Target, the flagellar biosynthesis regulator FlaF from Hyphomicrobiales: MYQFSYSEIRQESGADSRERERQALDRAIELMERAETAGAHSSETVEAIYATRTLWSILVEDLANPDNSLSEELRASLISIGLWVMREADAIRLGKAKSFRGIIDVTAMIREGLE

Starting minibinder, 89 residues: PSERELEEANEAYYDKMARKFDQIFKDAMKAVKKVSKSLSPEEAREFKRQVWEMFAWSLGKLFKAPPSEQAEIVEEYEEKIAKIIKKFQ

This is the structural model for those sequences.
Amino acid sequence: MYQFSYSEIRQESGADSRERERQALDRAIELMERAETAGAHSSETVEAIYATRTLWSILVEDLANPDNSLSEELRASLISIGLWVMREADAIRLGKAKSFRGIIDVTAMIREGLE
Amino acid sequence: PSERELEEANEAYYDKMARKFDQIFKDAMKAVKKVSKSLSPEEAREFKRQVWEMFAWSLGKLFKAPPSEQAEIVEEYEEKIAKIIKKFQ
Repeated sequence: MYQFSYSEIRQESGADSRERERQALDRAIELMERAETAGAHSSETVEAIYATRTLWSILVEDLANPDNSLSEELRASLISIGLWVMREADAIRLGKAKSFRGIIDVTAMIREGLE
Repeated sequence: PSERELEEANEAYYDKMARKFDQIFKDAMKAVKKVSKSLSPEEAREFKRQVWEMFAWSLGKLFKAPPSEQAEIVEEYEEKIAKIIKKFQ
């Protein structure tokens, strides 16, 4: 899985950066869907948690950068969403939550806006 | 009520609000697709952008808010989405 940053993607070019962001979000969604089918304690669940946390930590870090083109209010809201996603992924890892459905839905809706 | 029972009730409430939030977004995106047929490509992109930004902004507020404030946030979100749709019709 290739590492990327939201800032680097946006700085490289608008079209190419958005496509890379969409592909990373789509991959995370795919991994989480597979994990939902495979169930708790599966290797799919471990992989999905790692990929999702990695993706959202990079996005949150980029959103904290004041050079980001999004407004301060929108960046703060997206950071709150990302922190929630990472907390939910940790809850799944610790057995306190059972389903990726909430994370999948949020990630898919954020992905929708990158078209 | 036990701490576990409170957590389960709170989780069910969050699930209900999240599902309503999602449905409002999905309905708004259908409206974007339909209305955009009569808009220039630039206007269509701006319409979609405004709907998406309102969704993201409102969702961030929802995740930070105590349960007592969540219904108001969803109601405000629904109203603001409707205003955006009306602006582009």

The site spanned two helical stretches of FlaF, roughly Glu73 to Arg87 and Gly102 to Glu115, where hydrophobic side chains lay among serines and acidic residues. The binder met it with helices 1 and 2. All structures and binding effects were model predictions, and experiments might show otherwise. Each design was made by mutating the best binder so far, termed the parent sequence, and replaced that parent only if predicted binding improved.

## Design 1: Lys64Leu

Lys64, in binder helix 2, rested against target Ser80. Its replacement by leucine was predicted to be harmless. Leucine only grazed the serine, and binder Phe63 lost contact with target Val106, suggesting that neither contact mattered much. Lysine was retained.

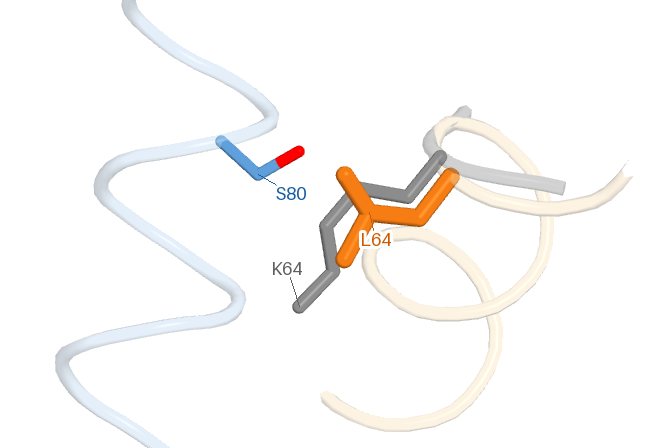
Lys64Leu beside target Ser80, with the old side chain in gray, the new one in orange and the target in blue. Dashes in these pictures mark polar contacts in a single prediction; some don't hold up in repeat predictions, and the text doesn't count them.

## Design 2: Gly60Ile

Isoleucine replaced Gly60 of helix 2, which lay just within reach of target Ser77, Ser80 and Ile81. Predicted binding was greatly reduced, and the binder could not be placed reliably. Isoleucine branches at its β-carbon, and bulk so near the backbone may have been hard to accommodate between the helices.

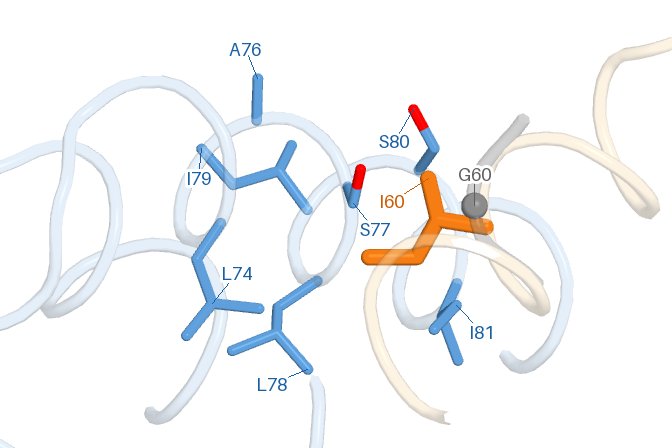
Gly60Ile laid onto the parent pose, near target Ser77, Ser80 and Ile81.

## Design 3: Ala56Met and Leu59Thr

Two helix 2 residues were mutated together: Ala56, which touched target Leu78, and Leu59, which lay against target Ile81 and Val106. The predicted effect was negative, and no dependable model of the complex emerged. Methionine may have been too long, or threonine too small and polar for its hydrophobic neighbours, but the two effects could not be separated.

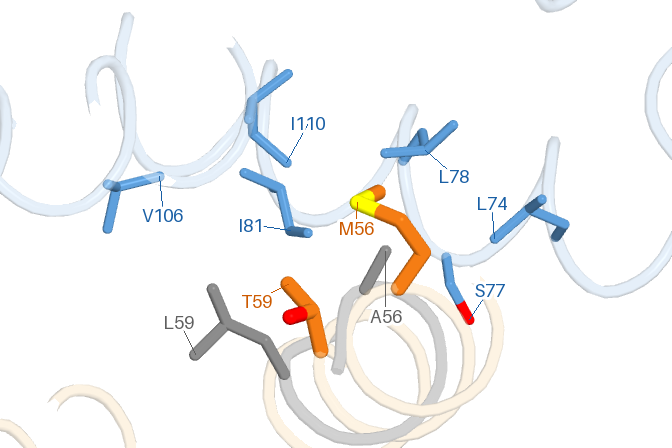
Ala56Met and Leu59Thr superimposed on the parent pose, with target Leu78, Ile81 and Val106.

## Design 4: Ala56Val

Binder Ala56, whose methyl group met target Leu78, was next changed to valine alone. This design was a far better predicted binder and became the parent sequence. Valine reached both Leu74 and Leu78 of the target, probably filling hydrophobic space that alanine had left open. The gain apparently outweighed the loss of packing between binder Trp52 and target Leu78, and of a hydrogen bond from the backbone of binder Trp57 to target Ser77.

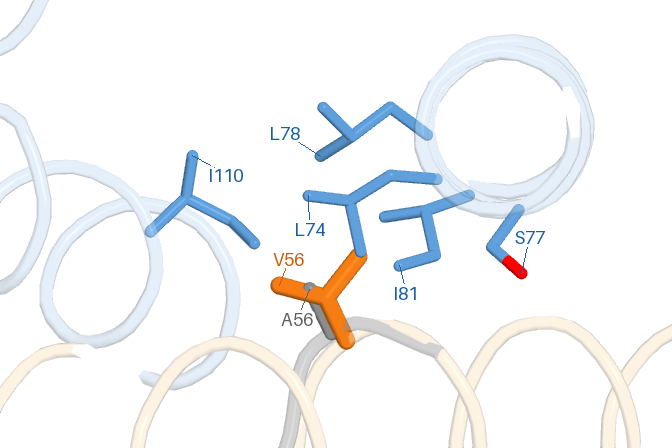
Ala56Val among target Leu74, Ser77, Leu78, Ile81 and Ile110.

## Design 5: Phe63Val

Phe63 of helix 2, which leaned on target Ile81 and Trp84, was exchanged for valine. Predicted binding was improved, and the mutation was carried forward. Valine stayed against target Trp84 and touched Ser80 instead of Ile81. A compact hydrophobic group may have fitted beside the bulky indole more easily than a second aromatic ring.

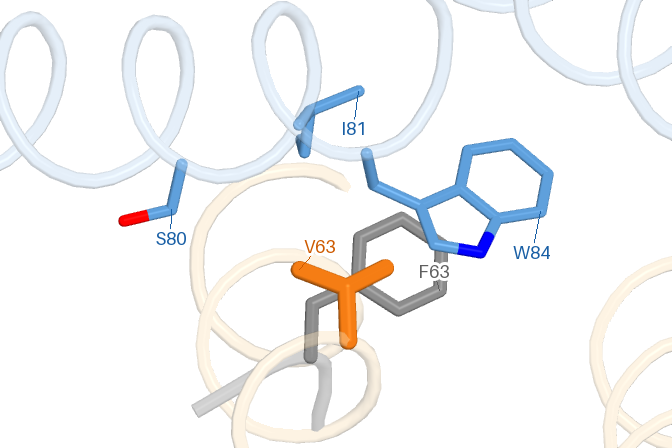
Phe63Val with target Ser80, Ile81 and Trp84.

## Design 6: Trp57Lys

Lysine was substituted for Trp57, a helix 2 residue that lay against target Glu73 and hydrogen-bonded to it. The mutation was predicted to be very harmful. Lysine kept the contact and formed a salt bridge with that glutamate, while binder Lys48 lost its bridge to target Glu112. An ion pair gives up favourable interactions with water, and this one probably made a poor substitute for a broad nonpolar surface.

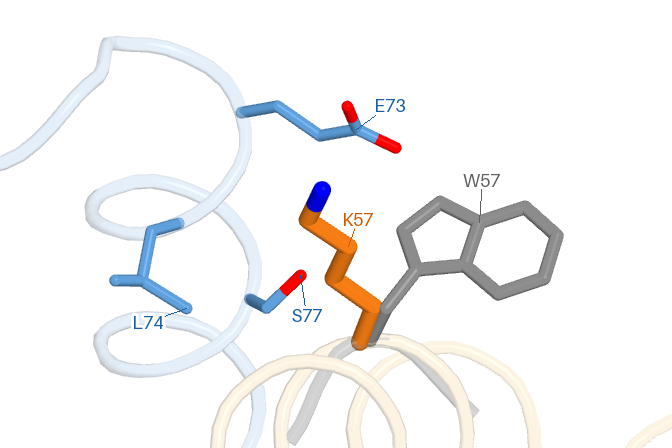
Trp57Lys with target Glu73, Leu74 and Ser77.

## Design 7: Gly60Thr

Binder Gly60, still in marginal contact with target Ser77, Ser80 and Ile81, was mutated to threonine. The predicted effect was strongly negative. Threonine pressed against target Ser77 and hydrogen-bonded to its backbone, and binder Trp52 gained contact with target Leu74 and Leu78. However, binder Trp57 lost its hydrogen bond to target Glu73, and binder Val63 and Lys64 both left target Ser80. As with isoleucine, a β-branch may have disturbed the surrounding fit.

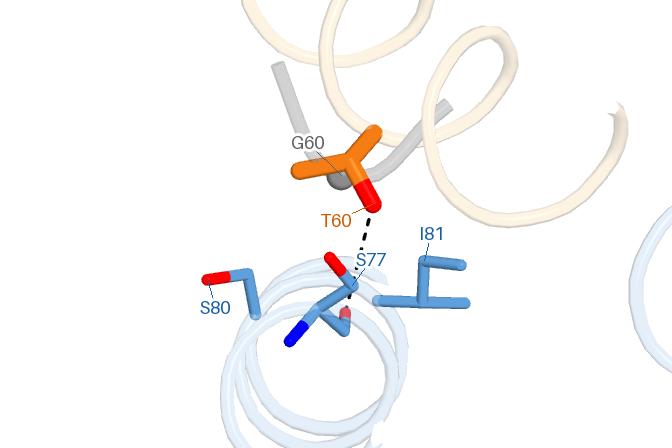
Gly60Thr facing target Ser77, Ser80 and Ile81.

## Design 8: Met29Phe and Leu59Phe

Phenylalanine replaced both Met29 of helix 1, which touched target Glu112, and binder Leu59, which touched target Ile81 and Val106. Predicted binding was essentially unchanged, and neither mutation was kept. Phe59 added target Trp84 to the existing contacts, whereas Phe29 had no lasting partner. Binder Asp15 also came near the similarly charged target Glu88, and binder Lys48 lost its salt bridge to target Glu115, so gains and losses may have cancelled.

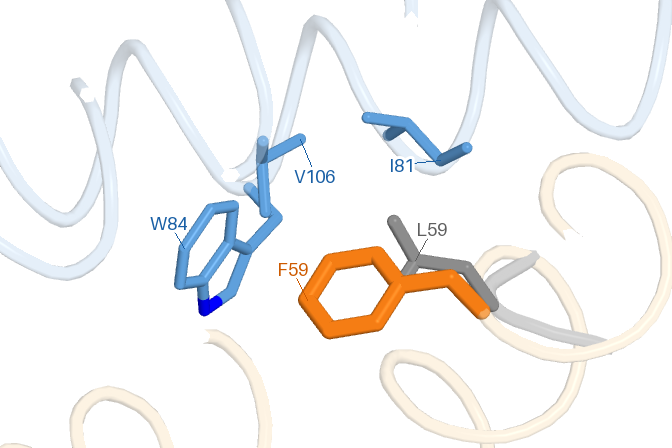
Leu59Phe with target Ile81, Trp84 and Val106.

## Design 9: Lys64Thr

Binder Lys64, lying against target Ser80, was shortened to threonine. The predicted effect was neutral, leaving the parent sequence in place. Like leucine, threonine scarcely reached the serine, which again implied that this contact contributed little.

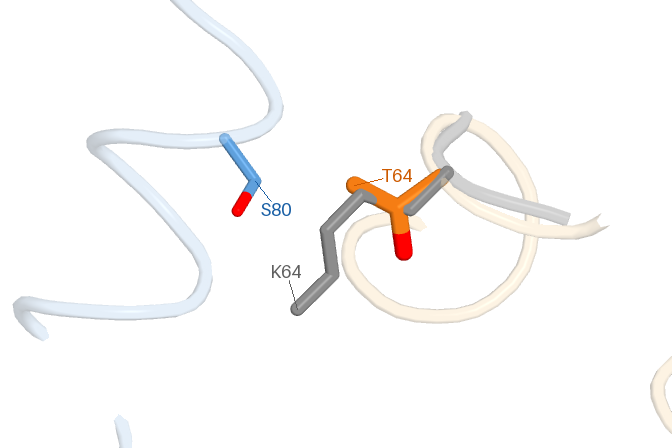
Lys64Thr beside target Ser80.

## Design 10: Glu53Lys

The charge of Glu53, a helix 2 residue resting on target Leu74, was reversed by mutation to lysine. The result was a far poorer predicted binder with no reliable bound arrangement. Contact with a leucine did not explain so large an effect, and the cause remained unclear.

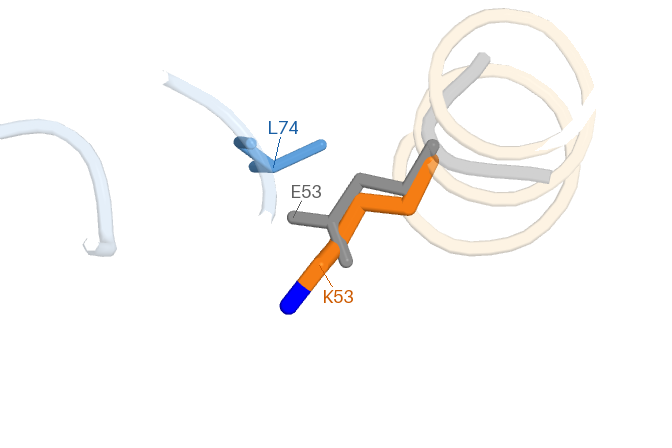
Glu53Lys laid onto the parent pose, beside target Leu74.

## Design 11: Trp57Phe and Lys64Ala

Binder Trp57, which touched and hydrogen-bonded to target Glu73, became phenylalanine, while binder Lys64, next to target Ser80, became alanine. The pair was predicted to be harmless but was not adopted. Phe57 lay against target Glu73 and Leu74, binder Trp52 also reached that leucine, and Ala64 made no persistent contact. The hydrogen bond therefore seemed dispensable as long as position 57 remained hydrophobic.

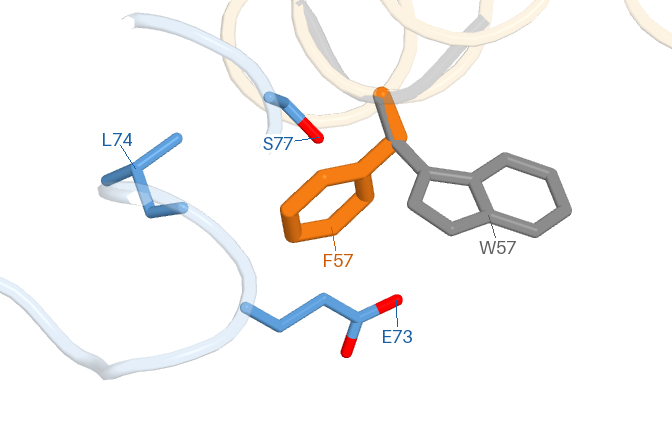
Trp57Phe with target Glu73, Leu74 and Ser77.

## Design 12: Trp52Tyr

Tyrosine replaced Trp52 of helix 2, which covered target Gly113 and hydrogen-bonded to the backbone of target Met109 and Ile110. Predicted binding was sharply reduced, and the complex could not be modelled with confidence. Glycine leaves a helix backbone accessible to a flat ring, and tyrosine probably could not reproduce both the breadth of the indole and the position of its hydrogen-bond donor.

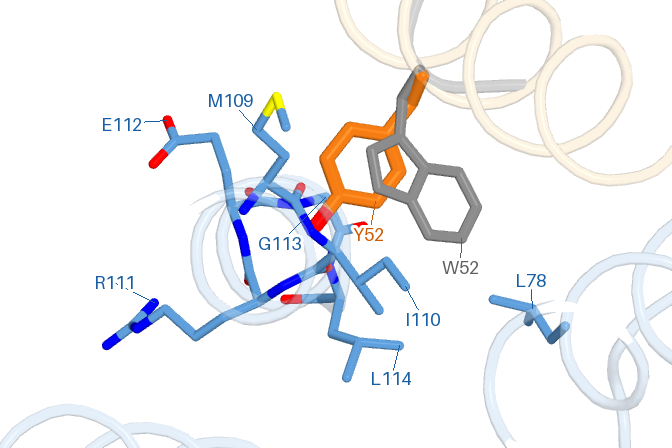
Trp52Tyr superimposed on the parent pose, with target Met109, Ile110 and Gly113.

## Design 13: Tyr14Phe and Ala18Leu

Both mutations lay in helix 1, where Tyr14 touched and hydrogen-bonded to target Trp84 and Ala18 had no stable partner. Together they were predicted to be helpful, and both entered the parent sequence. Phe14 kept the packing without the hydrogen bond, while Leu18 reached target Trp84, Gly102 and Val106. Binder Phe25 also gained contact with target Glu112, and binder Phe55 with target Ile110. Wider hydrophobic coverage was a plausible cause, although neither mutation was tested alone.

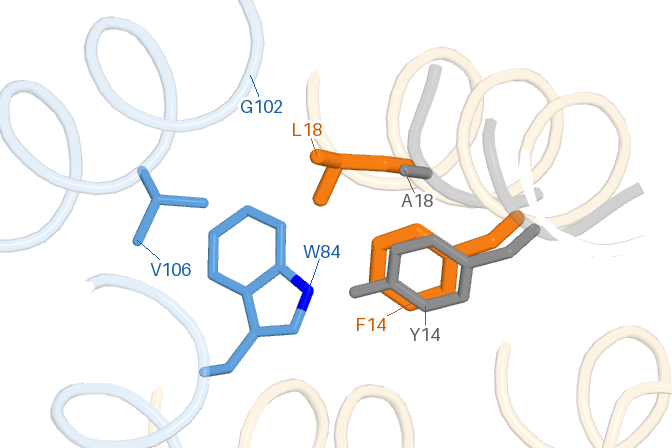
Tyr14Phe and Ala18Leu with target Trp84, Gly102 and Val106.

## Design 14: Gly60Tyr

Binder Gly60, which only brushed target Ser77, Ser80 and Ile81, was enlarged to tyrosine. This gave a much poorer predicted binder. The ring lay against all three residues, but the binder shifted. Its Leu18 left target Trp84 and met Asp105 and Met109, and its Phe21 also reached that methionine. Binder Lys48 lost its hydrogen bond to the target Glu112 backbone and its salt bridge to target Glu115. The long side chain appeared to fit only at the expense of distant contacts.

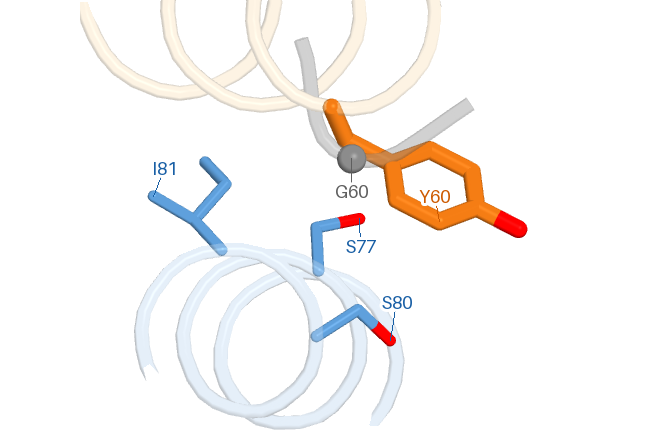
Gly60Tyr facing target Ser77, Ser80 and Ile81.

## Design 15: Arg4Trp

Arg4, near the beginning of helix 1, had no consistent contact with FlaF. With tryptophan in its place, predicted binding was about the same, and arginine was retained. Tryptophan found no partner either, presumably because the position lay outside the interface.

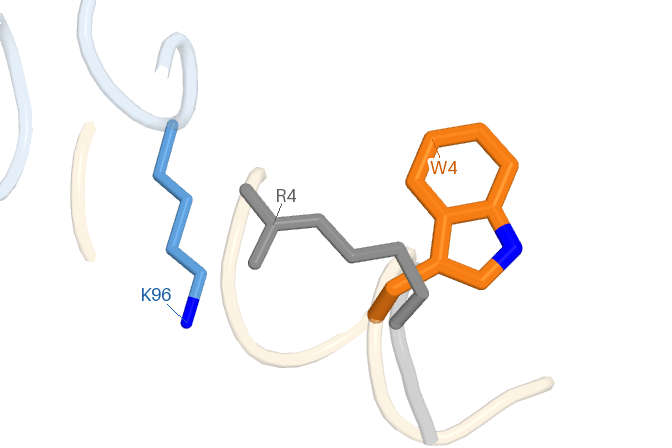
Arg4Trp shown with target Lys96.

## Design 16: Phe55Ala and Trp57Leu

Two aromatic residues of helix 2 were made smaller: Phe55, which lay on target Met109 and Ile110, and Trp57, which touched and hydrogen-bonded to target Glu73. The predicted effect was positive, and both mutations were carried forward. Leu57 contacted target Glu73 and Leu74. Ala55 hardly reached target Met109, which gained binder Phe21 as a partner and lost binder Asp22. Less bulk may have let the helices settle more comfortably, but neither mutation could be credited separately.

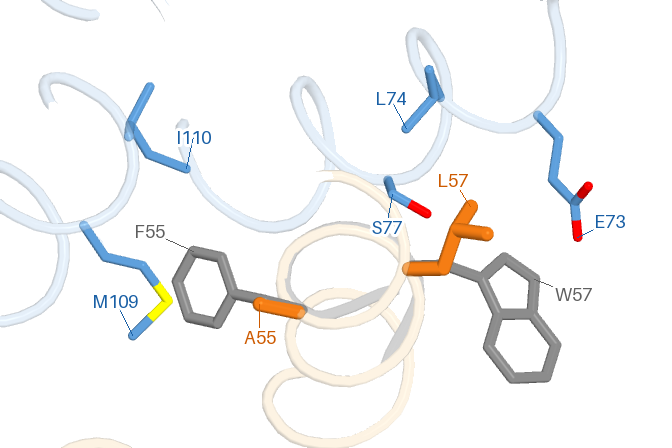
Phe55Ala and Trp57Leu with target Glu73, Leu74, Met109 and Ile110.

## Design 17: Leu57Phe and Lys64Arg

Binder Leu57, against target Glu73 and Leu74, was changed to phenylalanine, and binder Lys64, against target Ser80, to arginine. Predicted binding was effectively unchanged, so the parent sequence stood. Both new residues kept the same partners, and binder Trp52 gained contact with target Leu74. Leucine and phenylalanine seemed to offer similarly suitable nonpolar surfaces.

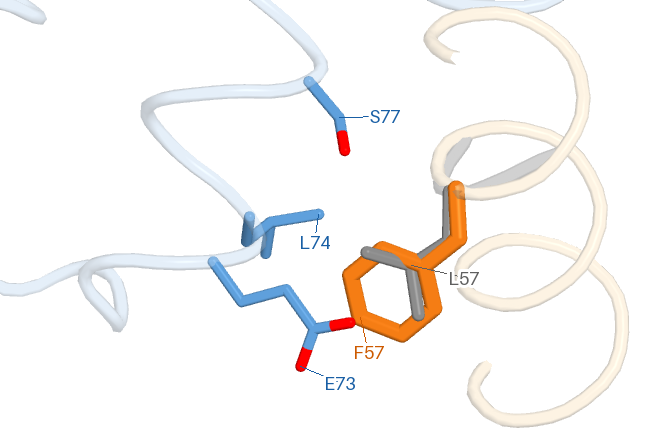
Leu57Phe with target Glu73, Leu74 and Ser77.

## Design 18: Gly60His

Histidine was introduced at binder Gly60, which remained in faint contact with target Ser77, Ser80 and Ile81. The mutation was predicted to be harmless, though it was not kept. Histidine touched and hydrogen-bonded to both serines, while binder Val63 and Lys64 lost contact with target Ser80. Being shorter than tyrosine and lacking a β-branch, it may have fitted well enough for its polar contacts to offset those losses.

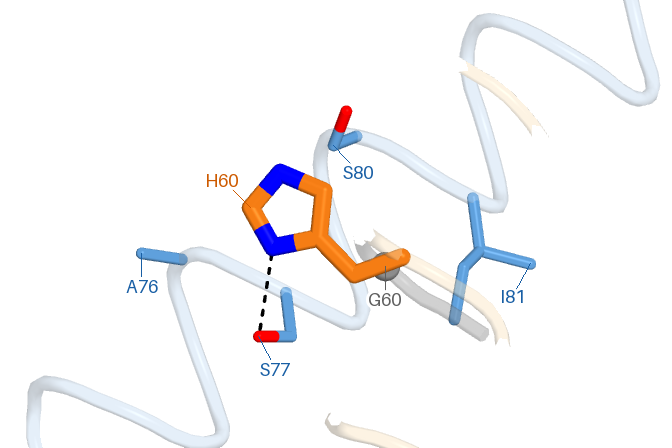
Gly60His with target Ala76, Ser77, Ser80 and Ile81.

## The final design and the preferences of the site

Design 16 was the best overall. It carried Tyr14Phe, Ala18Leu, Phe55Ala, Ala56Val, Trp57Leu and Phe63Val, had a confidently modelled interface, and was a far better predicted binder than the starting design.

Final sequence: PSERELEEANEAYFDKMLRKFDQIFKDAMKAVKKVSKSLSPEEAREFKRQVWEMAVLSLGKLVKAPPSEQAEIVEEYEEKIAKIIKKFQ

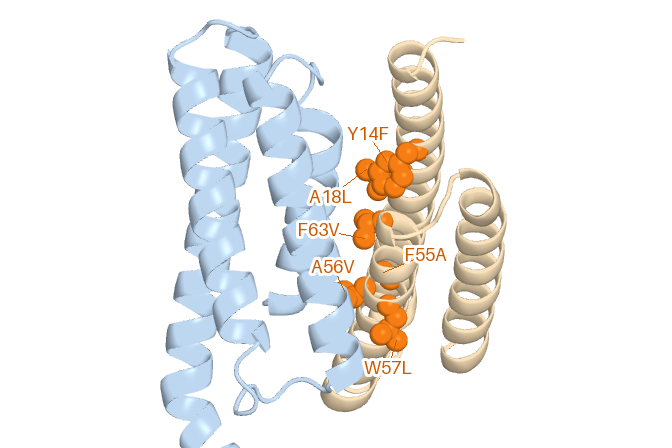
The final complex, with FlaF in pale blue, the binder in pale orange and side chains that differ from the start as orange spheres.

The predictions favoured compact hydrophobic side chains along binder helix 2: Val56 against target Leu74 and Leu78, Leu59 against target Ile81 and Val106, and Val63 beside target Trp84. Binder position 57 accepted leucine or an aromatic residue, and the best design paired leucine there with alanine at 55. In helix 1, Phe14 and Leu18 were favoured together around target Trp84, while binder Phe21 and Phe25 covered target Met109. The models also favoured keeping binder Trp52 over target Gly113 and, for unexplained reasons, binder Glu53. Binder Lys48 paired with target Glu112 and Glu115, although it was never itself mutated.

Binder position 60 was best left as glycine, with histidine a tolerated alternative, whereas positions 4 and 64 appeared indifferent to the residues tried. The substitutions that the predictions most clearly advised against were isoleucine, threonine or tyrosine at 60, lysine at 53 or 57, and tyrosine at 52. A new salt bridge or hydrogen bond did not by itself improve predicted binding, which seemed to depend more on a close hydrophobic fit across the whole site.